Substitutions in a minibinder against a DUF4174 protein

The target is a DUF4174 domain-containing protein from Dyadobacter.

Target sequence: MKIIFGIMVATLIAAESPRQVLLFYTNSGLTKQKSQMAIFDAHQKDMIERDINVQRFPFSGKNLSAWKKWDIDSTASFTFILVGRDGSEKLRSSEVVSAEKLFGLIDAMPMRKNEIKRSRGNNPK

Starting binder sequence: EAELEEYLFELFKAGKVTLEQYAEMLVELREENGEGLENFSYEGFTEQEQEMLRELIAEYEAEREQA

Here is the predicted structure of the unmutated complex.
């Protein structure tokens, strides 16, 4: 019998999940994966501002569940997935995604536009 | 778990992984589950593939036991 001490009901809080970038790659895709990470490293402030997490999934038995879940083509050397806060796929690319394309796509989303309005308040006049 | 092994087999039959990759990934899946390969079925493989697979599995298992 497992006794749960404390009736601290984990109140279902409507917390926003972070945006996710998922990188899937084989050994032949390591150059693309490194190029993509270099882009993220050069734009860390913009990644943080947009609440973007990055997860990497090299092709392996340990990651096979993720490859299956996202229906990733194992014959492609590299696949980039953007997952919105709602958990849905927003972008799928077999090529490295530029910062301009990534941030431009996110900034066009209604949820992102609302976040920008909240952070700026009643500016500008 | 059985769904992941079935998925891996489908990748092999579609030519998306080599037999070497299949063997390595199979051993990884079984280890994550705390399972050995003594009950593994070789159905669906040619006789040549079964022979190679037995050798590959034995090699990968031996490597993991020597840690």
């Amino acid at each position: 019998m497992k006794i749960i001490f404390g009736i601290m009901v984990a109140t279902l809080i409507a917390a926003e999940s972070p945006r996710q970038v998922l990188l899937f790659y084989t050994n032949s895709g390591l150059t693309k994966q490194k190029s993509q990470m270099a882009i993220f490293d050069a734009h860390q402030k913009d990644m943080i501002e947009r609440d973007i997490n990055v997860q990497r999934f090299p092709f392996s038995g340990k990651n096979l569940s993720a490859w299956k879940k996202w229906d990733i083509d194992s014959t492609a050397s590299f696949t980039f997935i953007l997952v919105g806060r709602d958990g849905s796929e927003k972008l799928r690319s077999s090529e490295v995604v530029s910062a301009e394309k990534l941030f431009g796509l996110i900034d066009a989303m209604p949820m992102r536009k609302n976040e920008i309005k909240r952070s700026r308040g009643n500016n500008p006049k | 778990e059985a769904e992941l092994e079935e998925y891996l087999f489908e990748l092999f039959k579609a030519g998306k992984v080599t037999l070497e990759q299949y063997a390595e990934m199979l051993v990884e899946l079984r280890e994550e589950n705390g399972e050995g390969l003594e009950n593994f079925s070789y159905e669906g493989f040619t006789e040549q593939e079964q022979e190679m697979l037995r050798e590959l599995i034995a090699e990968y298992e031996a490597e993991r036991e020597q840690a």

All structures here are computed rather than measured, so every effect on binding is a prediction.

1. Q: The starting design is our first reference. In its first helix, Tyr7 lies against target Leu64 and Lys68. What does Tyr7Met do? A: The mutant ranks far lower and cannot be placed reliably on the target. Methionine is hydrophobic but flexible, and probably cannot replace the broad, rigid face that a ring offers these side chains.

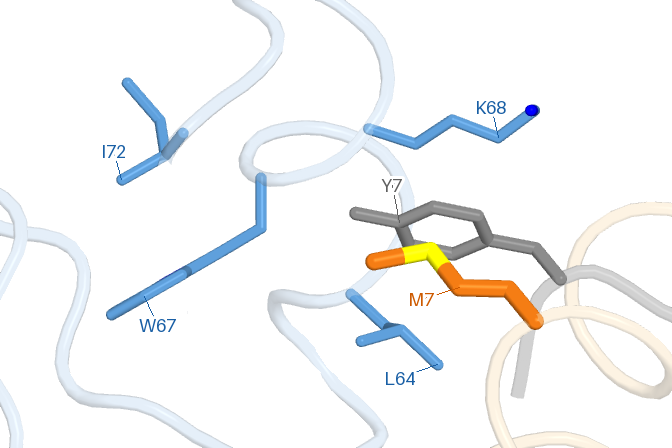
Binder Tyr7Met near target Leu64, Trp67, Lys68 and Ile72, with the old side chain gray, the new one orange and target residues blue. Each close-up shows one of several predicted models, with close polar atoms joined by dashes; the description keeps to bonds found in a majority of the models.

2. Q: Target Lys68, which binder Tyr7 touches along with Leu64, is positively charged. How does the acidic substitution Tyr7Glu fare? A: Computed binding goes down sharply, and no dependable arrangement of the complex emerges. Any attraction to the lysine seems too little to repay the loss of the ring's nonpolar surface.

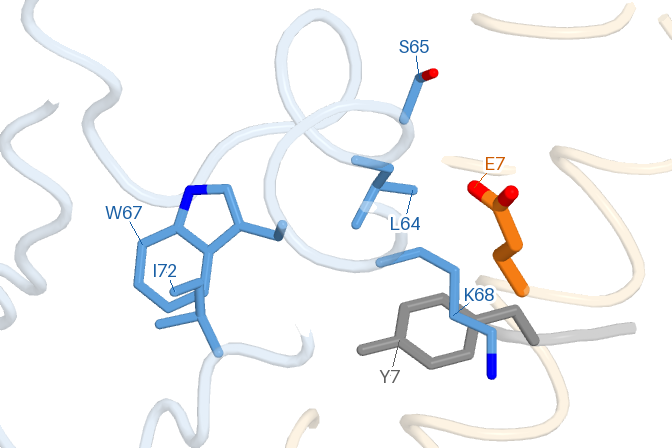
Binder Tyr7Glu beside target Leu64, Ser65, Trp67 and Lys68.

3. Q: Lys16, in a binder loop, rests against target Thr75. What follows from Lys16Tyr? A: Predicted binding is weaker. Tyrosine still meets Thr75, so the contacts do not explain the drop.

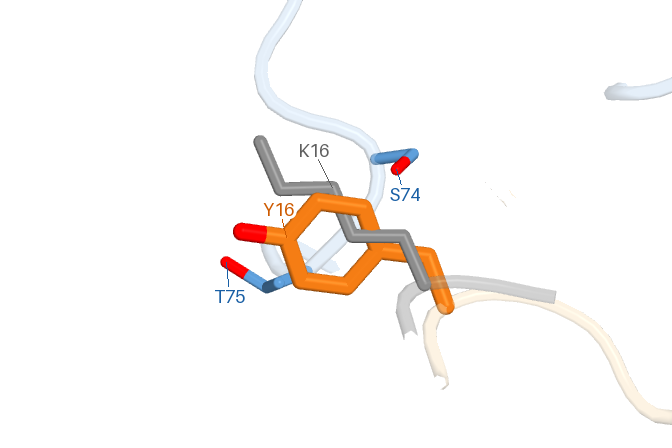
Binder Lys16Tyr with target Ser74 and Thr75.

4. Q: Leu8, in the binder's first helix, contacts target Leu64. How does Leu8Tyr compare with the reference? A: It ranks far lower, and its position on the target is uncertain. A long, rigid ring with a polar tip may not fit where the two leucines meet.

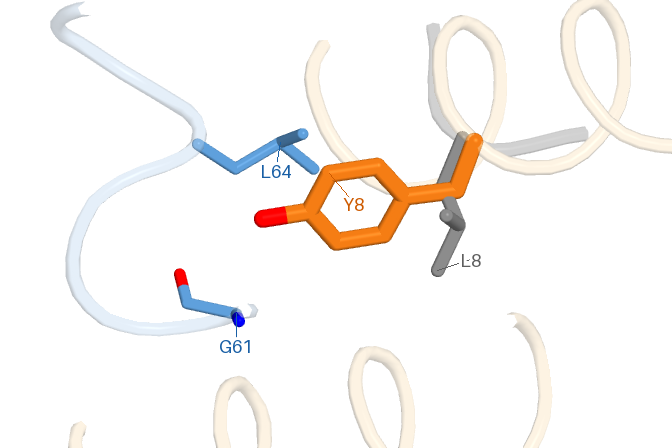
Binder Leu8Tyr overlaid on the reference's pose, near target Gly61 and Leu64.

5. Q: Binder Leu4 touches target Ser65, and binder Lys16 touches Thr75. Glu28, in the binder's second helix, lies against target Gly61 and hydrogen-bonds to its backbone. What happens with Leu4Phe, Lys16His and Glu28Asp together? A: The set is expected to reduce affinity greatly, and it yields no trustworthy complex. The shorter aspartate might miss the backbone, or phenylalanine might crowd the target helix, but their effects cannot be separated.

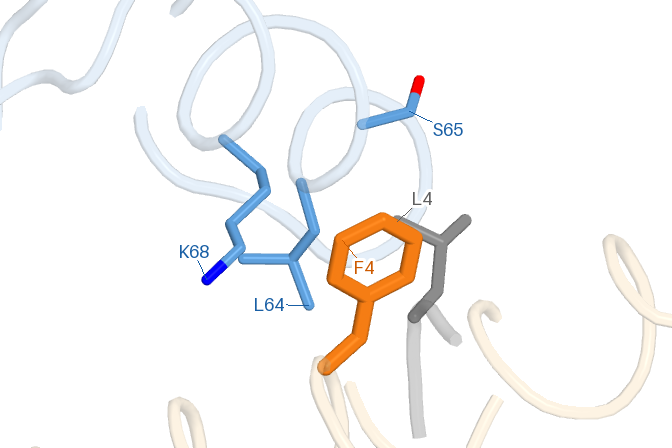
Binder Leu4Phe near target Leu64, Ser65 and Lys68.

6. Q: In the binder's second helix, Met25 covers target Phe59, Ser60, Gly61 and Leu64, while Glu32 only grazes target Lys62. What if Met25His and Glu32Tyr accompany Tyr7Glu, which removes the ring from target Leu64 and Lys68? A: Predicted binding is much weaker, with no clear placement of the binder. Tyr7Glu does comparable harm alone, so we learn little about its companions.

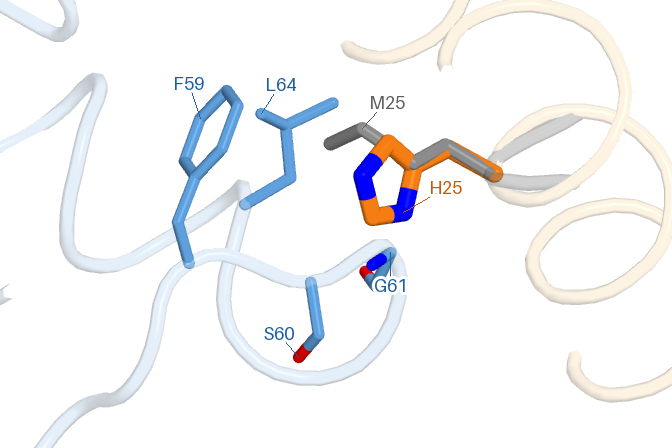
Binder Met25His overlaid on the reference's pose, with target Phe59, Ser60, Gly61 and Leu64.

7. Q: Consider binder Glu32 by itself, with its faint contact to target Lys62. Which way does Glu32Met move the design? A: Computed binding goes up, and this mutant becomes the reference. Met32 now settles against Lys62. Lysine has a long hydrocarbon stem beneath its charge, and a flexible nonpolar partner probably suits that stem better than glutamate does.

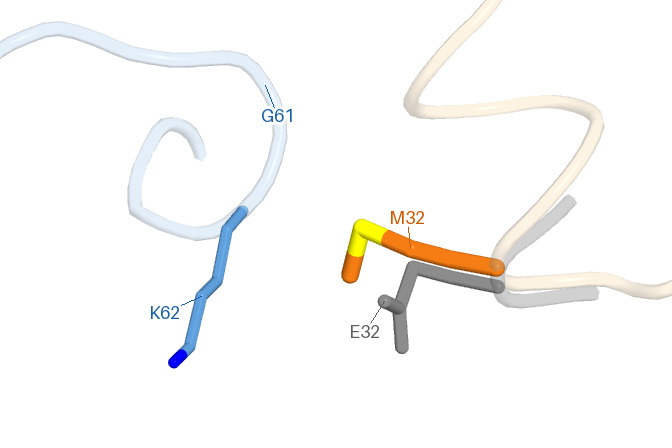
Binder Glu32Met beside target Gly61 and Lys62.

8. Q: Glu1, at the binder's amino terminus, has no lasting contact with the target. Does Glu1Ser matter? A: The mutant ranks higher and becomes the reference, carrying both Ser1 and Met32. Serine has no lasting contact either, so the interface offers no explanation. An effect on the start of the first helix is possible, since serine often caps helices.

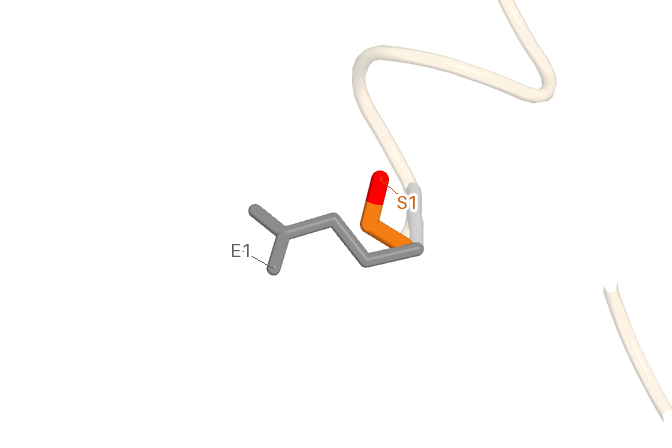
Binder Glu1Ser, with no target residue near enough to draw.

9. Q: Binder Tyr7 meets target Leu64 and Lys68, binder Leu11 meets Phe59, and binder Met25 spans Phe59 to Gly61 and Leu64. What comes of enlarging them with Tyr7Trp, Leu11Phe and Met25Tyr? A: Computed binding goes down steeply, and the bound arrangement is left unresolved. So much aromatic bulk may hold the surfaces apart, though no single substitution can be blamed.

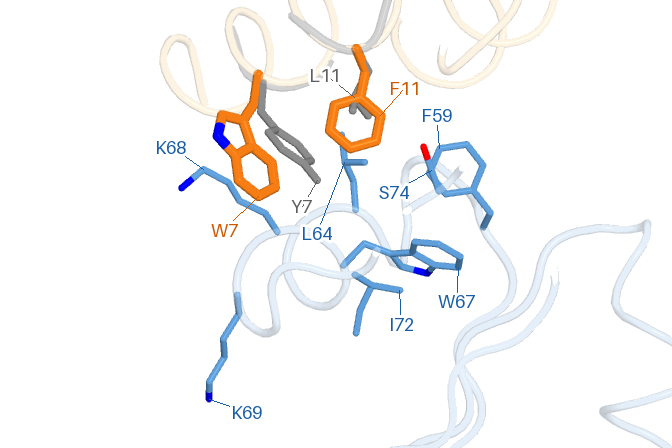
Binder Tyr7Trp and Leu11Phe overlaid on the reference's pose, near target Phe59, Leu64, Trp67 and Lys68.

10. Q: Leu11 reaches from the binder's first helix to target Phe59. What is the effect of Leu11His? A: It is expected to reduce affinity. His11 only brushes target Phe59 and Ser74, and binder Met25 loses its contact with target Leu64. The more polar ring is probably a poorer partner for this hydrophobic patch, and it may disturb the packing nearby.

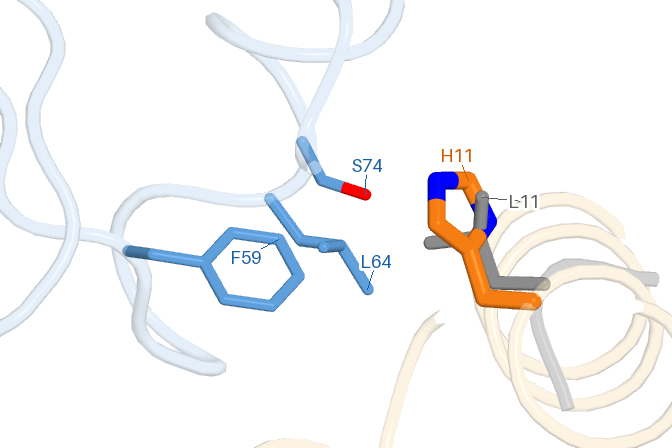
Binder Leu11His with target Phe59, Leu64 and Ser74.

11. Q: Binder Leu8 and Met25 both contact target Leu64, and Met25 also covers target Phe59 to Gly61. Glu24, in the binder's second helix, has no regular target partner. How do Leu8Ala, Glu24Arg and Met25Leu fare together? A: Predicted binding is stronger, and all three pass into the new reference. Ala8 only skims Leu64, Arg24 has no regular target partner either, and Leu25 keeps Phe59, Ser60 and Leu64 but not Gly61. Binder Lys16 gains a backbone hydrogen bond to target Ser74. Binder Glu28 gives up its packing against target Gly61 and Lys62 and its hydrogen bond to the Lys62 backbone. More compact side chains may let the binder sit a little differently, but the credit belongs to the set.

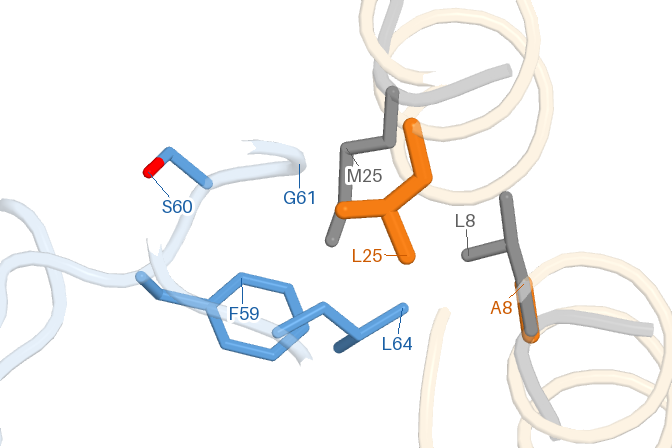
Binder Met25Leu and Leu8Ala near target Phe59, Ser60, Gly61 and Leu64.

12. Q: Val17, in a binder loop, leans on target Phe59. What does the extra carbon of Val17Ile bring? A: The mutant ranks about the same, so the reference keeps valine. Isoleucine touches Phe59 too, which suggests that either branched hydrophobic side chain can serve.

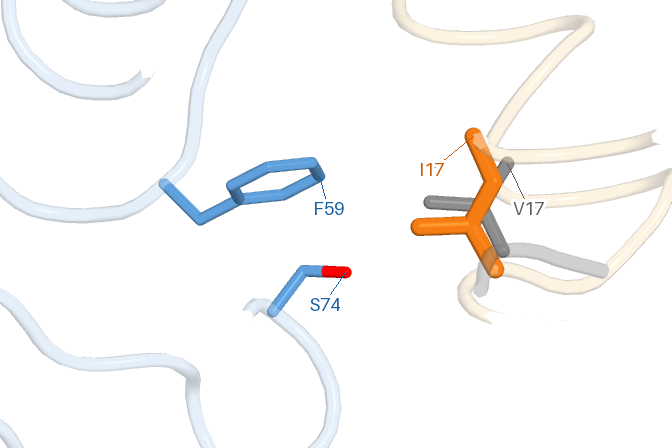
Binder Val17Ile beside target Phe59 and Ser74.

13. Q: Binder Tyr7 still lies against target Leu64 and Lys68. What happens when Tyr7Asp puts a short acid there? A: Predicted binding is far weaker. Asp7 touches both residues and forms a salt bridge with Lys68, as binder Glu10 now does. Binder Lys16 gains a salt bridge to target Asp71 and a backbone-to-backbone hydrogen bond with Ser74, but leaves Thr75. Binder Glu3 loses its salt bridge to Lys68, and binder Leu4 parts from target Ser65. The new charge pairs apparently cannot replace the ring, perhaps because exposed salt bridges must compete with water.

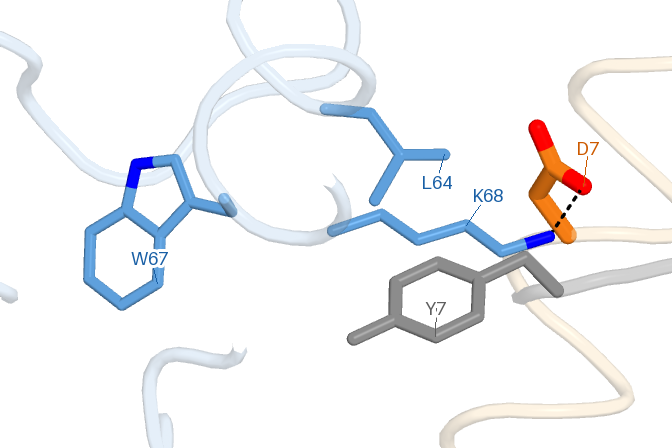
Binder Tyr7Asp with target Leu64, Trp67 and Lys68.

14. Q: Glu43 sits in a binder loop without a persistent target contact. Does reversing its charge with Glu43Lys change anything? A: Computed binding is essentially unchanged, and the substitution is not kept. Lys43 does not engage the target either, which probably explains the indifference.

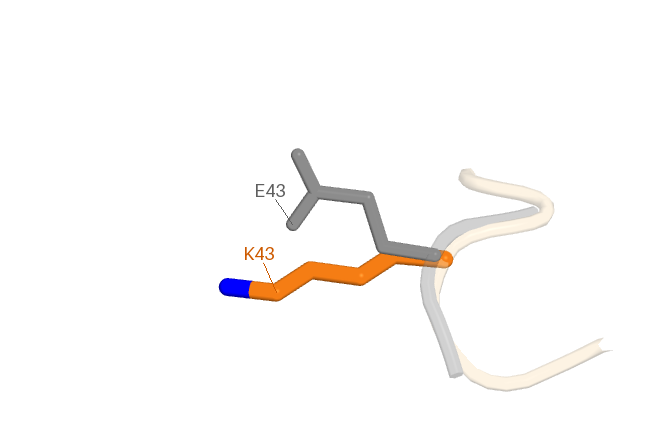
Binder Glu43Lys, with no target residue within drawing distance.

15. Q: Binder Tyr7 contacts target Leu64 and Lys68, binder Val17 contacts Phe59, and binder Glu28 hydrogen-bonds to the Gly61 backbone. Where do Tyr7Phe, Val17Ala and Glu28Ile leave the design? A: It ranks far lower, with no reliable bound structure. Phenylalanine lacks the hydroxyl, alanine offers Phe59 less surface, and an isoleucine side chain cannot hydrogen-bond. Any of these losses could contribute.

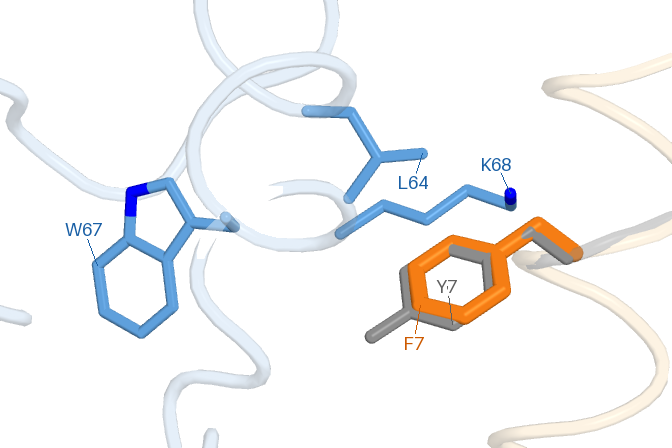
Binder Tyr7Phe overlaid on the reference's pose, near target Leu64, Trp67 and Lys68.

16. Q: The binder's own Arg64, in its third helix, makes no sustained contact with the target. What about Arg64Leu? A: Predicted binding stays about level, and the reference stands. The new leucine finds no target partner, so its hydrophobic surface presumably adds nothing to the interface.

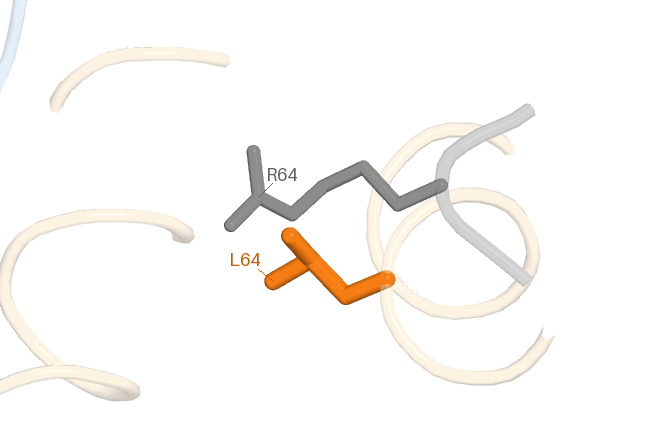
Binder Arg64Leu, with no target residue close enough to show.

17. Q: Binder Leu4 touches target Leu64 and Ser65, binder Leu25 touches Phe59, Ser60 and Leu64, and Leu29, in the binder's second helix, sits over Gly61. What results from Leu4Ser, Leu25Val and Leu29Phe? A: Together they are expected to reduce affinity substantially, and where the binder sits becomes unclear. Serine and valine may leave gaps while phenylalanine crowds the target backbone, though none is tested alone.

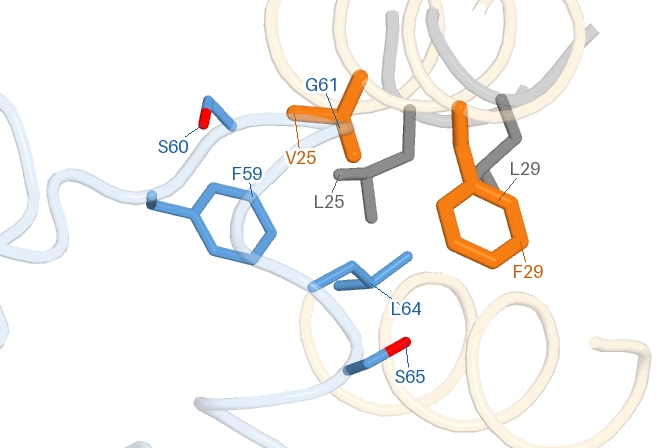
Binder Leu25Val and Leu29Phe near target Phe59, Ser60, Gly61, Leu64 and Ser65.

18. Q: Binder Leu4, Tyr7 and Leu29 between them cover target Gly61, Leu64, Ser65 and Lys68. How does a mutant with Leu4His, Tyr7Gly and Leu29Tyr compare? A: Computed binding goes down a long way, leaving no well-defined complex. Glycine removes the ring and tends to loosen helices, making it a plausible cause, but the other substitutions may share the blame.

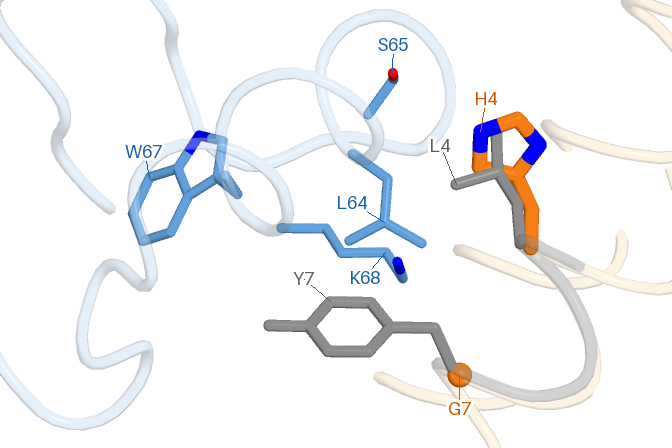
Binder Leu4His and Tyr7Gly overlaid on the reference's pose, with target Leu64, Ser65, Trp67 and Lys68.

19. Q: Take the same binder positions, facing the same helical stretch of the target. What if all are aromatic, through Leu4Tyr, Tyr7Phe and Leu29Phe? A: The mutant ranks far lower and has no convincing placement. Keeping a ring at position 7 is not enough here. The bulkier replacements for leucine may clash, or the missing hydroxyl at position 7 may matter.

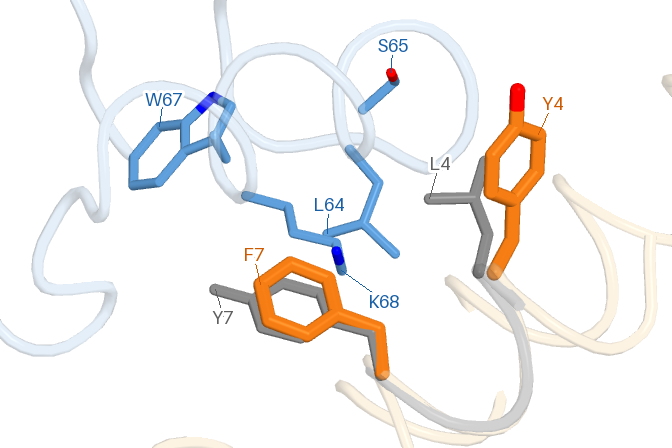
Binder Tyr7Phe and Leu4Tyr overlaid on the reference's pose, beside target Leu64, Ser65, Trp67 and Lys68.

The best design overall is mutant 11, which carries Glu1Ser, Leu8Ala, Glu24Arg, Met25Leu and Glu32Met. It ranks far higher than the start, and its interface is predicted with confidence.

Final binder sequence: SAELEEYAFELFKAGKVTLEQYARLLVELREMNGEGLENFSYEGFTEQEQEMLRELIAEYEAEREQA

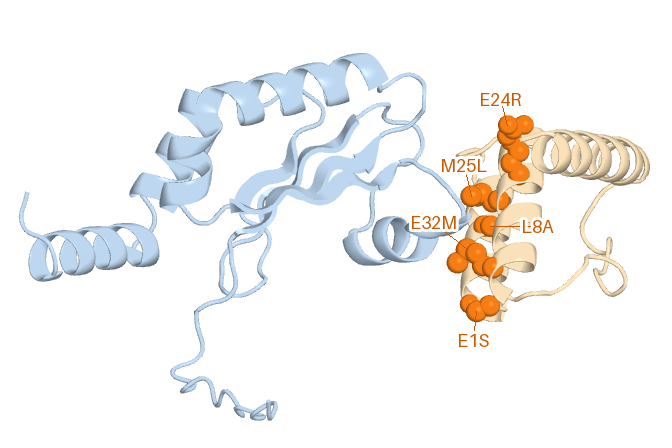
The whole final complex, with the target pale blue, the binder pale orange and the side chains that differ from the start as orange spheres.

What does this target want from a binder? The predictions favor closely fitted nonpolar side chains over target Phe59, Gly61 and Leu64 and along Lys62 and Lys68. Binder Tyr7 has the clearest support, since methionine, glutamate and aspartate each rank far lower alone. Around it, the favored binder has leucines at 4, 25 and 29, valine or isoleucine at 17, and methionine at 32, with leucine preferred to histidine at 11.

Polar contacts complete the modelled interface: binder Glu3 pairs with target Lys68, binder Glu28 hydrogen-bonds to the Gly61 backbone, and binder Lys16 makes a backbone hydrogen bond to Ser74 while resting on Thr75. In the binder, Ser1 helps for reasons the contacts do not reveal, and Ala8, Arg24 and Leu25 are supported only as a group.

The predictions argue against trading the Tyr7 ring for a negative charge, even when salt bridges form, and against tyrosine at binder positions 8 or 16. Adding several aromatic rings to the interface at once also fares poorly, although the individual effects are unknown. The substitutions tried at the outlying binder positions 43 and 64 make little difference.